# Shaping a minibinder for a Bacillus acetyltransferase

The target was a GNAT family acetyltransferase from Bacillus.

Target sequence: MKVEARPYIGSLDESFLFDNYLSFRWDEVSAFSWSLEEKTTFLQMQFHLKQRSYQQQFPNLETFILTVDSEKVGHYMVAKTSSEIRLVDLFIIPAYRSKGIGSFVMKKLMKKAKENSQTMTLSVFYQNNQARKLYEKLGFVLEKEEVPYIKMRWNPFIGSIR

Starting minibinder: VDSKAVDALLFNILEDYDYYENGIVRKEEYPLLLKFSKSVLKMAKEALKEMIDEGDSDKKAIKQLKDDIVKLEAKIKRLENS

Co-folded model of the target and the binder:
């Protein structure tokens, strides 16, 4: 199984991101008396609002498509400053979860942060215990509680000094 | 009415109004935001009525739903007057 990451290309990849967003959110709207078109229009509006919010909050945002054997399986989004790499989003389609793809992304980003003397940060939903345990095992520590999220940080050099 | 689905939609619609307040929602999107938020408001009111009619076993959930309804009503009014 060969895991790769490539830059997002809007003309090729937007529908993949939207289809995953639609699938993730569908149960919330499925019981409504809205037509299929109305449900899709609602979630499309929210998808675009979310994307614009990311661009406003992170003007240097970079998006990457994850592939396994040339098949699209997920994405991640990062924003960099001189001092840190922020993991803004990480999504893996359900069929490819628990196969080491998340660890591949994290290790790649952590190696890059160490090479550039940066820390790495992320936010995780407070009830997402599986992700929190993964990040803690990788060496991330709680930095701040921003309800309903927890901000965590990894510093590659603190443990090296001692 | 599925109360979990209503709660999720309330959270996400109120987040859309945070986007509106931060200049992220375009004027051509206002009619869609109003349409969907009014529909969610109607569903939230129906869910509240059902919880009250079935007996009040979870006063915290009822209070939270009432508070969210009041918030959404105020957000809709503000957008209508913009």
């Amino acid at each position: 199984m060969k895991v790769e990451a490539r830059p997002y290309i809007g003309s090729l990849d937007e529908s993949f991101l939207f289809d995953n967003y639609l699938s993730f959110r569908w149960d919330e709207v499925s019981a409504f008396s809205w037509s299929l078109e109305e449900k899709t229009t609602f979630l499309q509006m929210q998808f675009h609002l979310k994307q614009r919010s990311y661009q406003q909050q992170f003007p240097n945002l970079e998006t990457f498509i994850l592939t396994v054997d040339s098949e699209k399986v997920g994405h991640y989004m990062v924003a960099k400053t001189s001092s840190e790499i922020r993991l803004v989003d990480l999504f893996i389609i359900p069929a490819y979860r628990s196969k080491g793809i998340g660890s591949f992304v994290m290790k790649k980003l952590m190696k890059k942060a160490k090479e550039n003397s940066q820390t790495m940060t992320l936010s995780v939903f407070y009830q997402n215990n599986q992700a929190r345990k993964l990040y803690e095992k990788l060496g991330f520590v709680l930095e701040k509680e921003e309800v309903p999220y927890i901000k965590m940080r990894w510093n590659p050099f603190i443990g090296s000094i001692r | 009415v599925d109360s979990k689905a209503v709660d999720a939609l309330l959270f996400n619609i109120l987040e859309d109004y945070d986007y509106y307040e931060n200049g992220i929602v375009r004027k051509e999107e206002y009619p869609l935001l109003l349409k969907f938020s009014k529909s969610v408001l109607k569903m939230a009111k129906e869910a509240l009525k059902e919880m009250i009619d079935e007996g009040d076993s979870d006063k915290k959930a009822i209070k939270q739903l009432k508070d969210d309804i009041v918030k959404l009503e105020a957000k809709i009014k503000r957008l209508e007057n913009s």

All structures and binding effects here came from computation rather than measurement.

## The helices around the target's Phe32 and Phe42

Round 1 applied L9F+L32I+F36L+M43R to the starting binder, our first reference. Leu9, in helix 1, and Leu32, Phe36 and Met43, in helix 2, had covered the target's Phe32, Trp34, Thr41 and Phe42. For this variant, predicted binding deteriorated sharply. Phe9 and Arg43 found extra partners, but Leu36 lost the target's Trp34 and helix 1 shed contacts elsewhere, perhaps displaced by the bulkier Phe9.

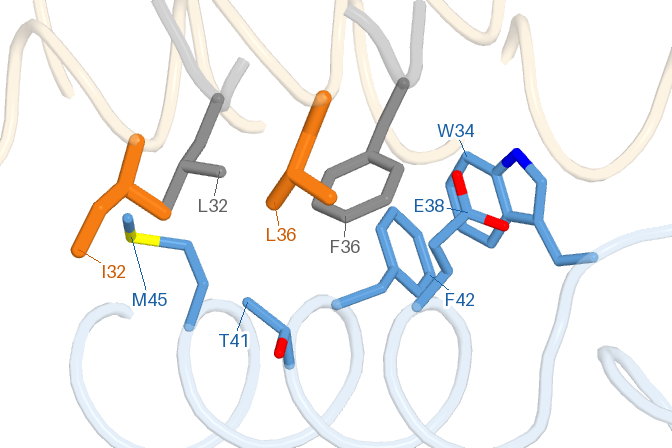
F36L and L32I near the target's Trp34, Thr41 and Phe42, with old side chains gray, new ones orange and target residues blue. Each close-up shows one of several predicted models, with close polar atoms joined by dashes; the text follows the consensus of the predictions, so the two can differ.

Round 2 tried D16F+L32Q+L33M+K35L. The binder's Asp16 had hydrogen-bonded to the target's Gln46, Leu32 touched its Thr41, Leu33 grazed its Met45, and Lys35 paired with its Glu38. These substitutions left predicted binding about unchanged. Phe16 spread over the target's Phe42, Met45, Gln46 and Leu49, possibly offsetting the lost polar bonds.

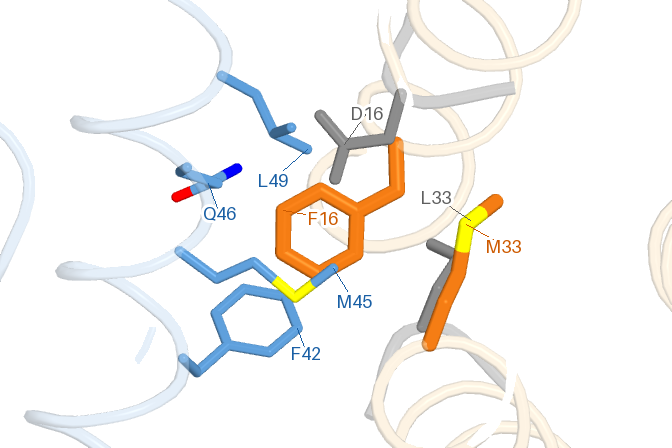
D16F and L33M beside the target's Met45, Gln46 and Leu49.

Round 3, N22G+L33V+K35E+F36I, changed the binder's Lys35 and Phe36 along with Asn22 and Leu33, which only brushed the target's Gln56 and Met45. Our model estimated that binding fell steeply. No reliable complex emerged to explain why, though valine, isoleucine and glycine all favor helices less than leucine does.

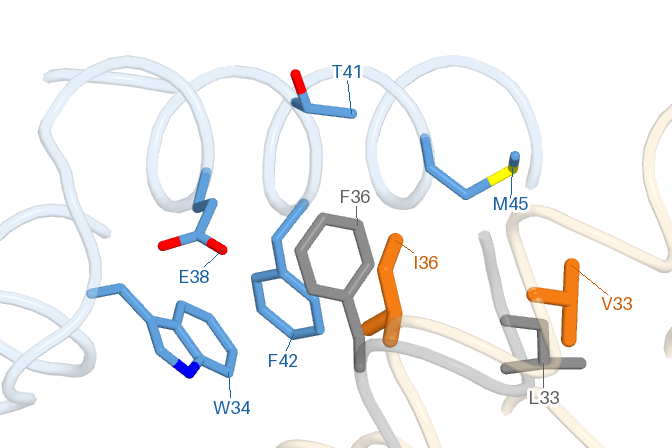
F36I and L33V near the target's Trp34, Phe42 and Met45.

Round 4 was L9M+N12K+D16E+K35E. Alongside the Leu9, Asp16 and Lys35 contacts, it altered the binder's Asn12, which lay against the target's Arg25 and hydrogen-bonded to its Glu28. For this variant, predicted binding stayed about level. Met9 and Glu16 kept their predecessors' partners, and Lys12 reached the target's Phe125. Glu35 now faced a like charge, suggesting that its former salt bridge was dispensable.

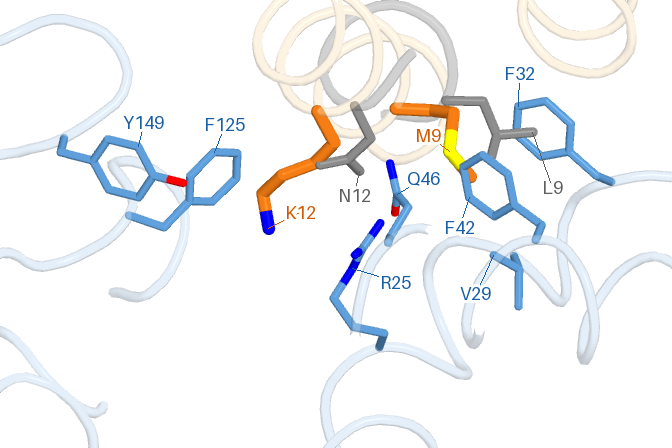
L9M and N12K near the target's Arg25, Phe32 and Phe125.

Round 5 made M43T alone, where the binder's methionine rested on the target's Phe32. M43T was predicted to leave binding much the same. Threonine still reached that ring, so a long side chain seemed unnecessary.

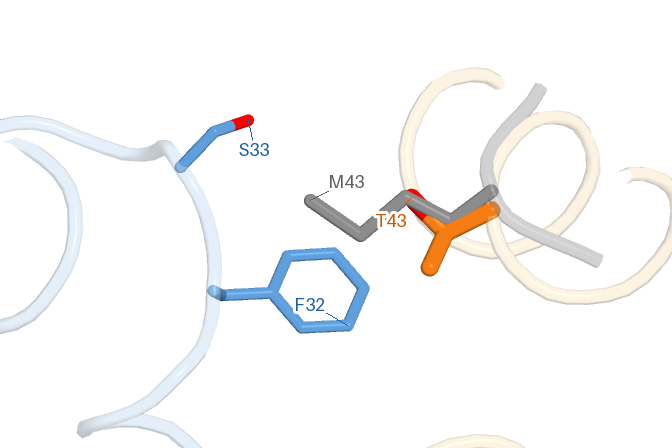
M43T beside the target's Phe32 and Ser33.

## Helix 1, the loop and the adjoining helix

Round 6 combined A8P+L9H+N12H+Y19I. The binder's Ala8 and Asn12 had met the target's Glu28, Leu9 its Phe32 and Phe42, and Tyr19 its Leu49 and Ser53. Our model estimated that the set diminished binding. The binder shifted, His9 left the aromatic patch, and Asp16 lost the target's Gln46. A helix-straining proline and a more polar position 9 were plausible causes.

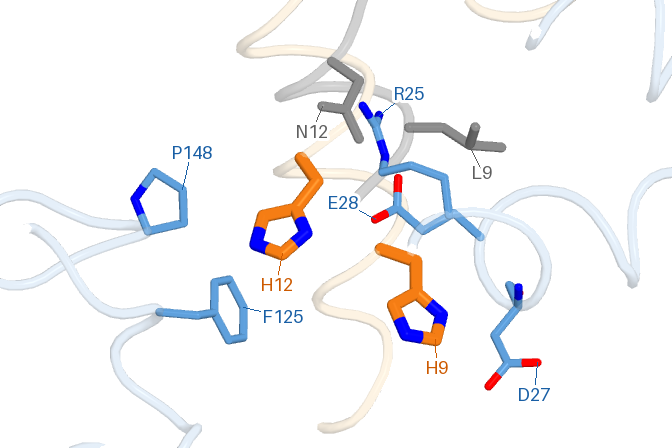
N12H and L9H near the target's Asp27, Glu28 and Phe125, with the old binder laid onto the new pose.

Round 7 introduced N12T+E29Q+F36S+M43Y. The binder's Glu29 had formed a salt bridge with the target's Arg52, while Asn12, Phe36 and Met43 touched its Glu28, Trp34 and Phe32 respectively. For this variant, modelled binding held roughly steady. Gln29 kept a hydrogen bond to that arginine, and little Ser36 retained only the target's Phe42. New helix 1 contacts with the target's Tyr126, Gln127 and Val147 may have compensated.

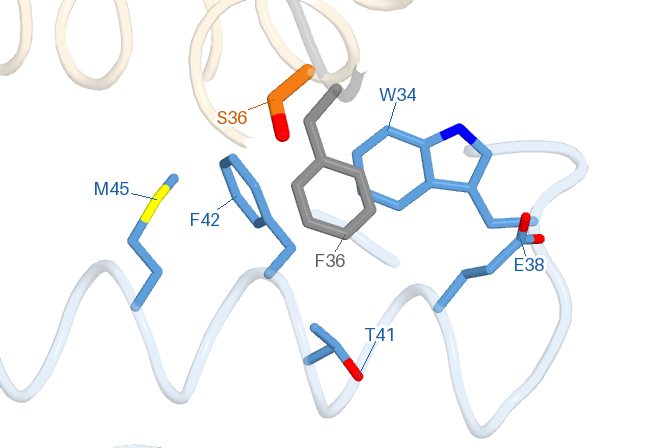
F36S near the target's Trp34, Thr41 and Phe42.

Round 8 tested L9G+Y19S+V25D+L32T. The binder's Tyr19 and loop residue Val25 had shared the target's Leu49, with Leu9 on its phenylalanines and Leu32 on its Thr41. The combination greatly weakened predicted binding. No dependable pose was found; stripping so much nonpolar surface at once was a likely reason.

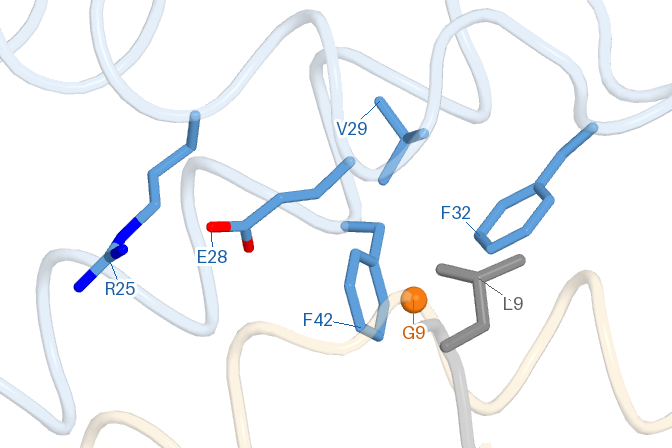
L9G near the target's Phe32 and Phe42.

Round 9, N12D+E29P+L33F+S39I, replaced the binder's Asn12, Glu29, peripheral Leu33 and Ser39, which had hydrogen-bonded to the target's Trp34. Our model estimated a large drop in binding. The binder could not be placed with confidence. Asp12 might have repelled the target's Glu28, and Pro29 could not have kept the salt bridge.

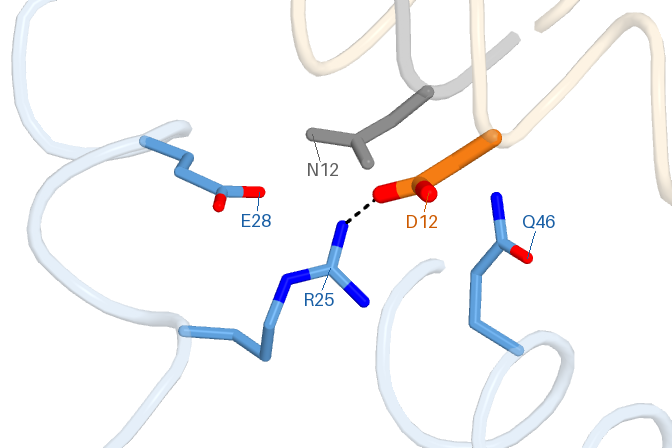
N12D near the target's Arg25, Glu28 and Gln46.

Round 10 brought Y19W+I24A+E29F+S39T. Besides the Tyr19, Glu29 and Ser39 contacts, it changed the binder's Ile24, which nestled against the target's Arg52, Ser53 and Gln56 and hydrogen-bonded to that arginine through its backbone. For this variant, predicted binding deteriorated badly. The pose moved, and although Trp19 made broad contact, Ala24 and Phe29 gave up their bonds to the arginine, probably loosening the loop.

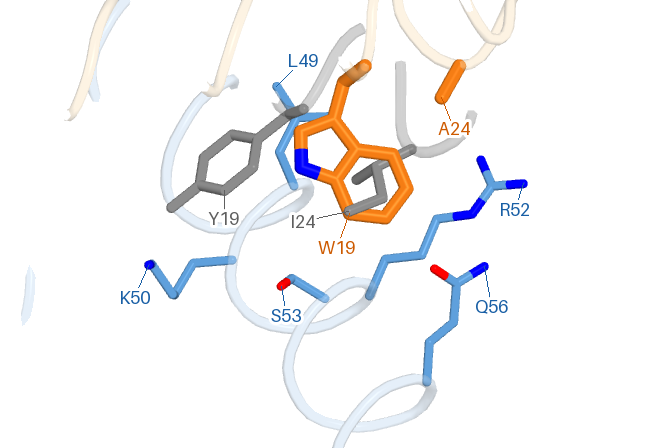
Y19W and I24A near the target's Leu49, Arg52, Ser53 and Gln56.

## The binder's N-terminal end and the target's aromatic residues

Round 11 made N12R alone, replacing the binder's asparagine beside the target's Arg25 and Glu28. N12R was predicted to strengthen binding, and it became the reference. Arg12 formed a salt bridge with the target's Glu28, lay against its Phe125 and hydrogen-bonded to its Tyr149, apparently outweighing repulsion from its Arg25. Lys12 had made neither bond in round 4, so the reach and shape of arginine's guanidinium group probably mattered beyond charge.

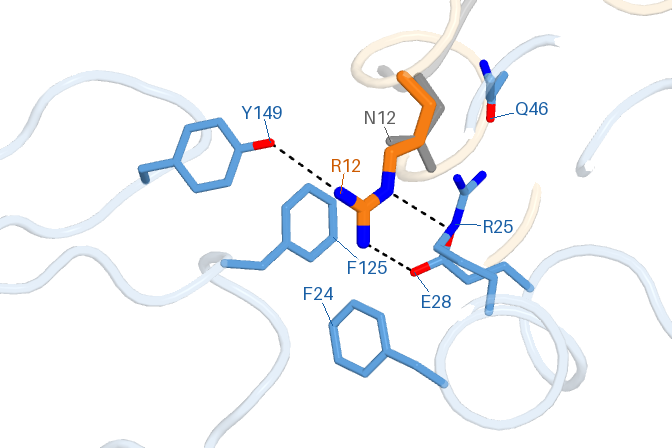
N12R among the target's Arg25, Glu28, Phe125 and Tyr149.

Round 12 tried V1M at the binder's tip, where valine had skimmed the target's Phe32. Our model estimated that V1M did not appreciably change binding. Methionine settled on the ring, but a flexible terminus may gain little from such contact.

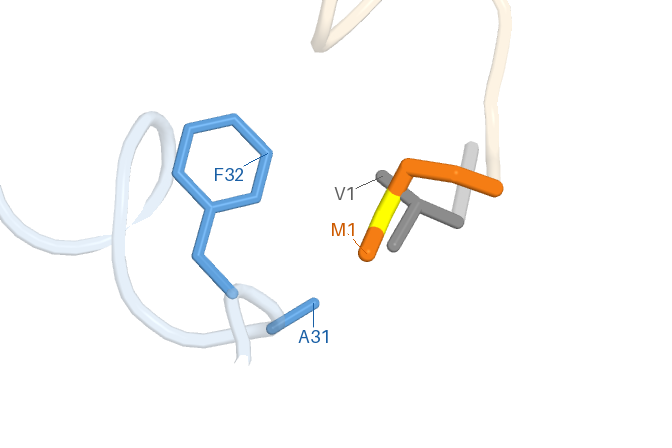
V1M beside the target's Ala31 and Phe32.

Round 13 was L9A+F11A+S39M+Q64E. The binder's Leu9 had touched the target's Phe32 and Phe42, Phe11 its Tyr126, Val147 and Pro148, and Ser39 its Trp34. Gln64, in helix 3, had no stable partner. For this variant, predicted binding improved, making it the new reference. Ala9 kept the target's Phe32, Ala11 met its Phe125 and Pro148, and Met39 lay across its Trp34 and Glu38, while Glu64 remained unengaged. Smaller side chains may have seated helix 1 better as methionine added nonpolar contact, but no substitution was tested alone.

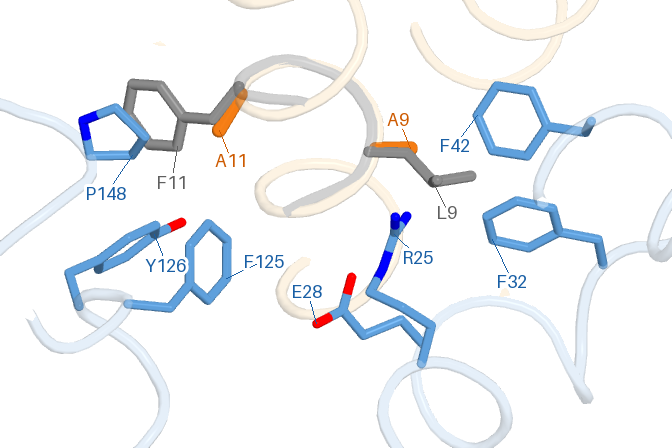
F11A and L9A near the target's Phe32, Phe42, Phe125 and Pro148.

Round 14 combined V1T+K4R+R12I+I24V. The binder's Val1 had touched the target's Phe32, Lys4 its Gln127, Arg12 its Glu28, Phe125 and Tyr149, and Ile24 its Arg52. These substitutions weakened predicted binding. Val24 preserved the backbone bond, but Thr1 and Arg4 disengaged, and Ile12 turned to the target's Phe42 and Gln46. Losing the arginine's network was the likeliest cost.

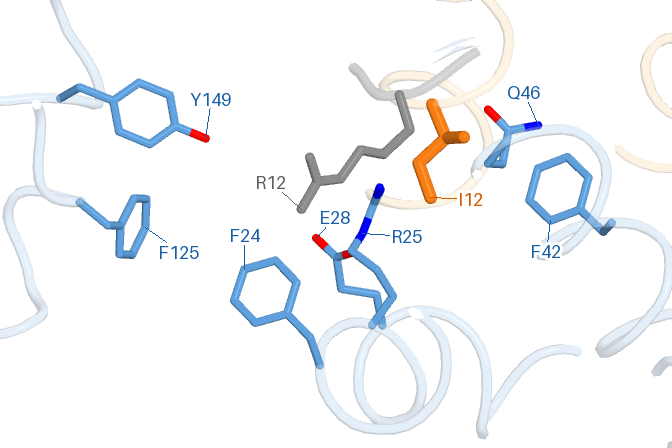
R12I near the target's Glu28, Phe42, Gln46 and Phe125.

Round 15 made M43I, where the binder's methionine now touched the target's Phe32 and Trp34. Our model estimated that binding was essentially unchanged. Isoleucine kept only the phenylalanine, again suggesting a tolerant position.

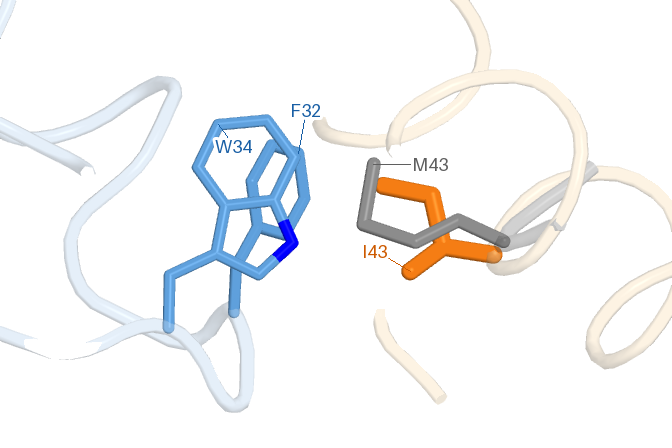
M43I beside the target's Phe32 and Trp34.

## The whole interface

The best design came from round 13 and carried L9A+F11A+N12R+S39M+Q64E. It was predicted to bind far better than the starting design, with a confidently modelled interface.

Final sequence: VDSKAVDAALARILEDYDYYENGIVRKEEYPLLLKFSKMVLKMAKEALKEMIDEGDSDKKAIKELKDDIVKLEAKIKRLENS

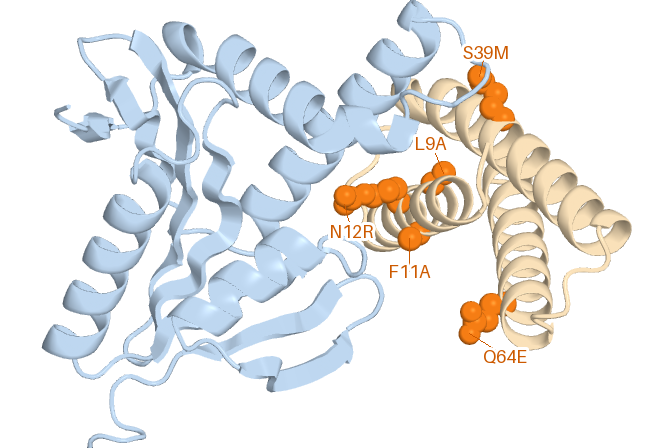
The final complex, with the target pale blue, the binder pale orange and side chains that differ from the start as orange spheres.

The predictions favored arginine at binder position 12, linking the target's Glu28, Phe125 and Tyr149. This was the only gain traced to one substitution. As a group, they also favored alanines at 9 and 11 with methionine at 39, against the target's Trp34.

Nonpolar binder residues carried much of the rest: Phe36 on the patch around the target's Phe42, Tyr19 and Val25 on its Leu49, and Ile24 on its Arg52, which also paired with the binder's Glu29. Binder positions 1, 16, 35 and 43 accepted alternatives, as did 36 in one combination.

The predictions disfavored sets that put proline or glycine into the helices, placed acid at binder position 12, removed Arg12, replaced Tyr19 or shrank Ile24. Those warnings all came from combined substitutions, so individual blame remained uncertain.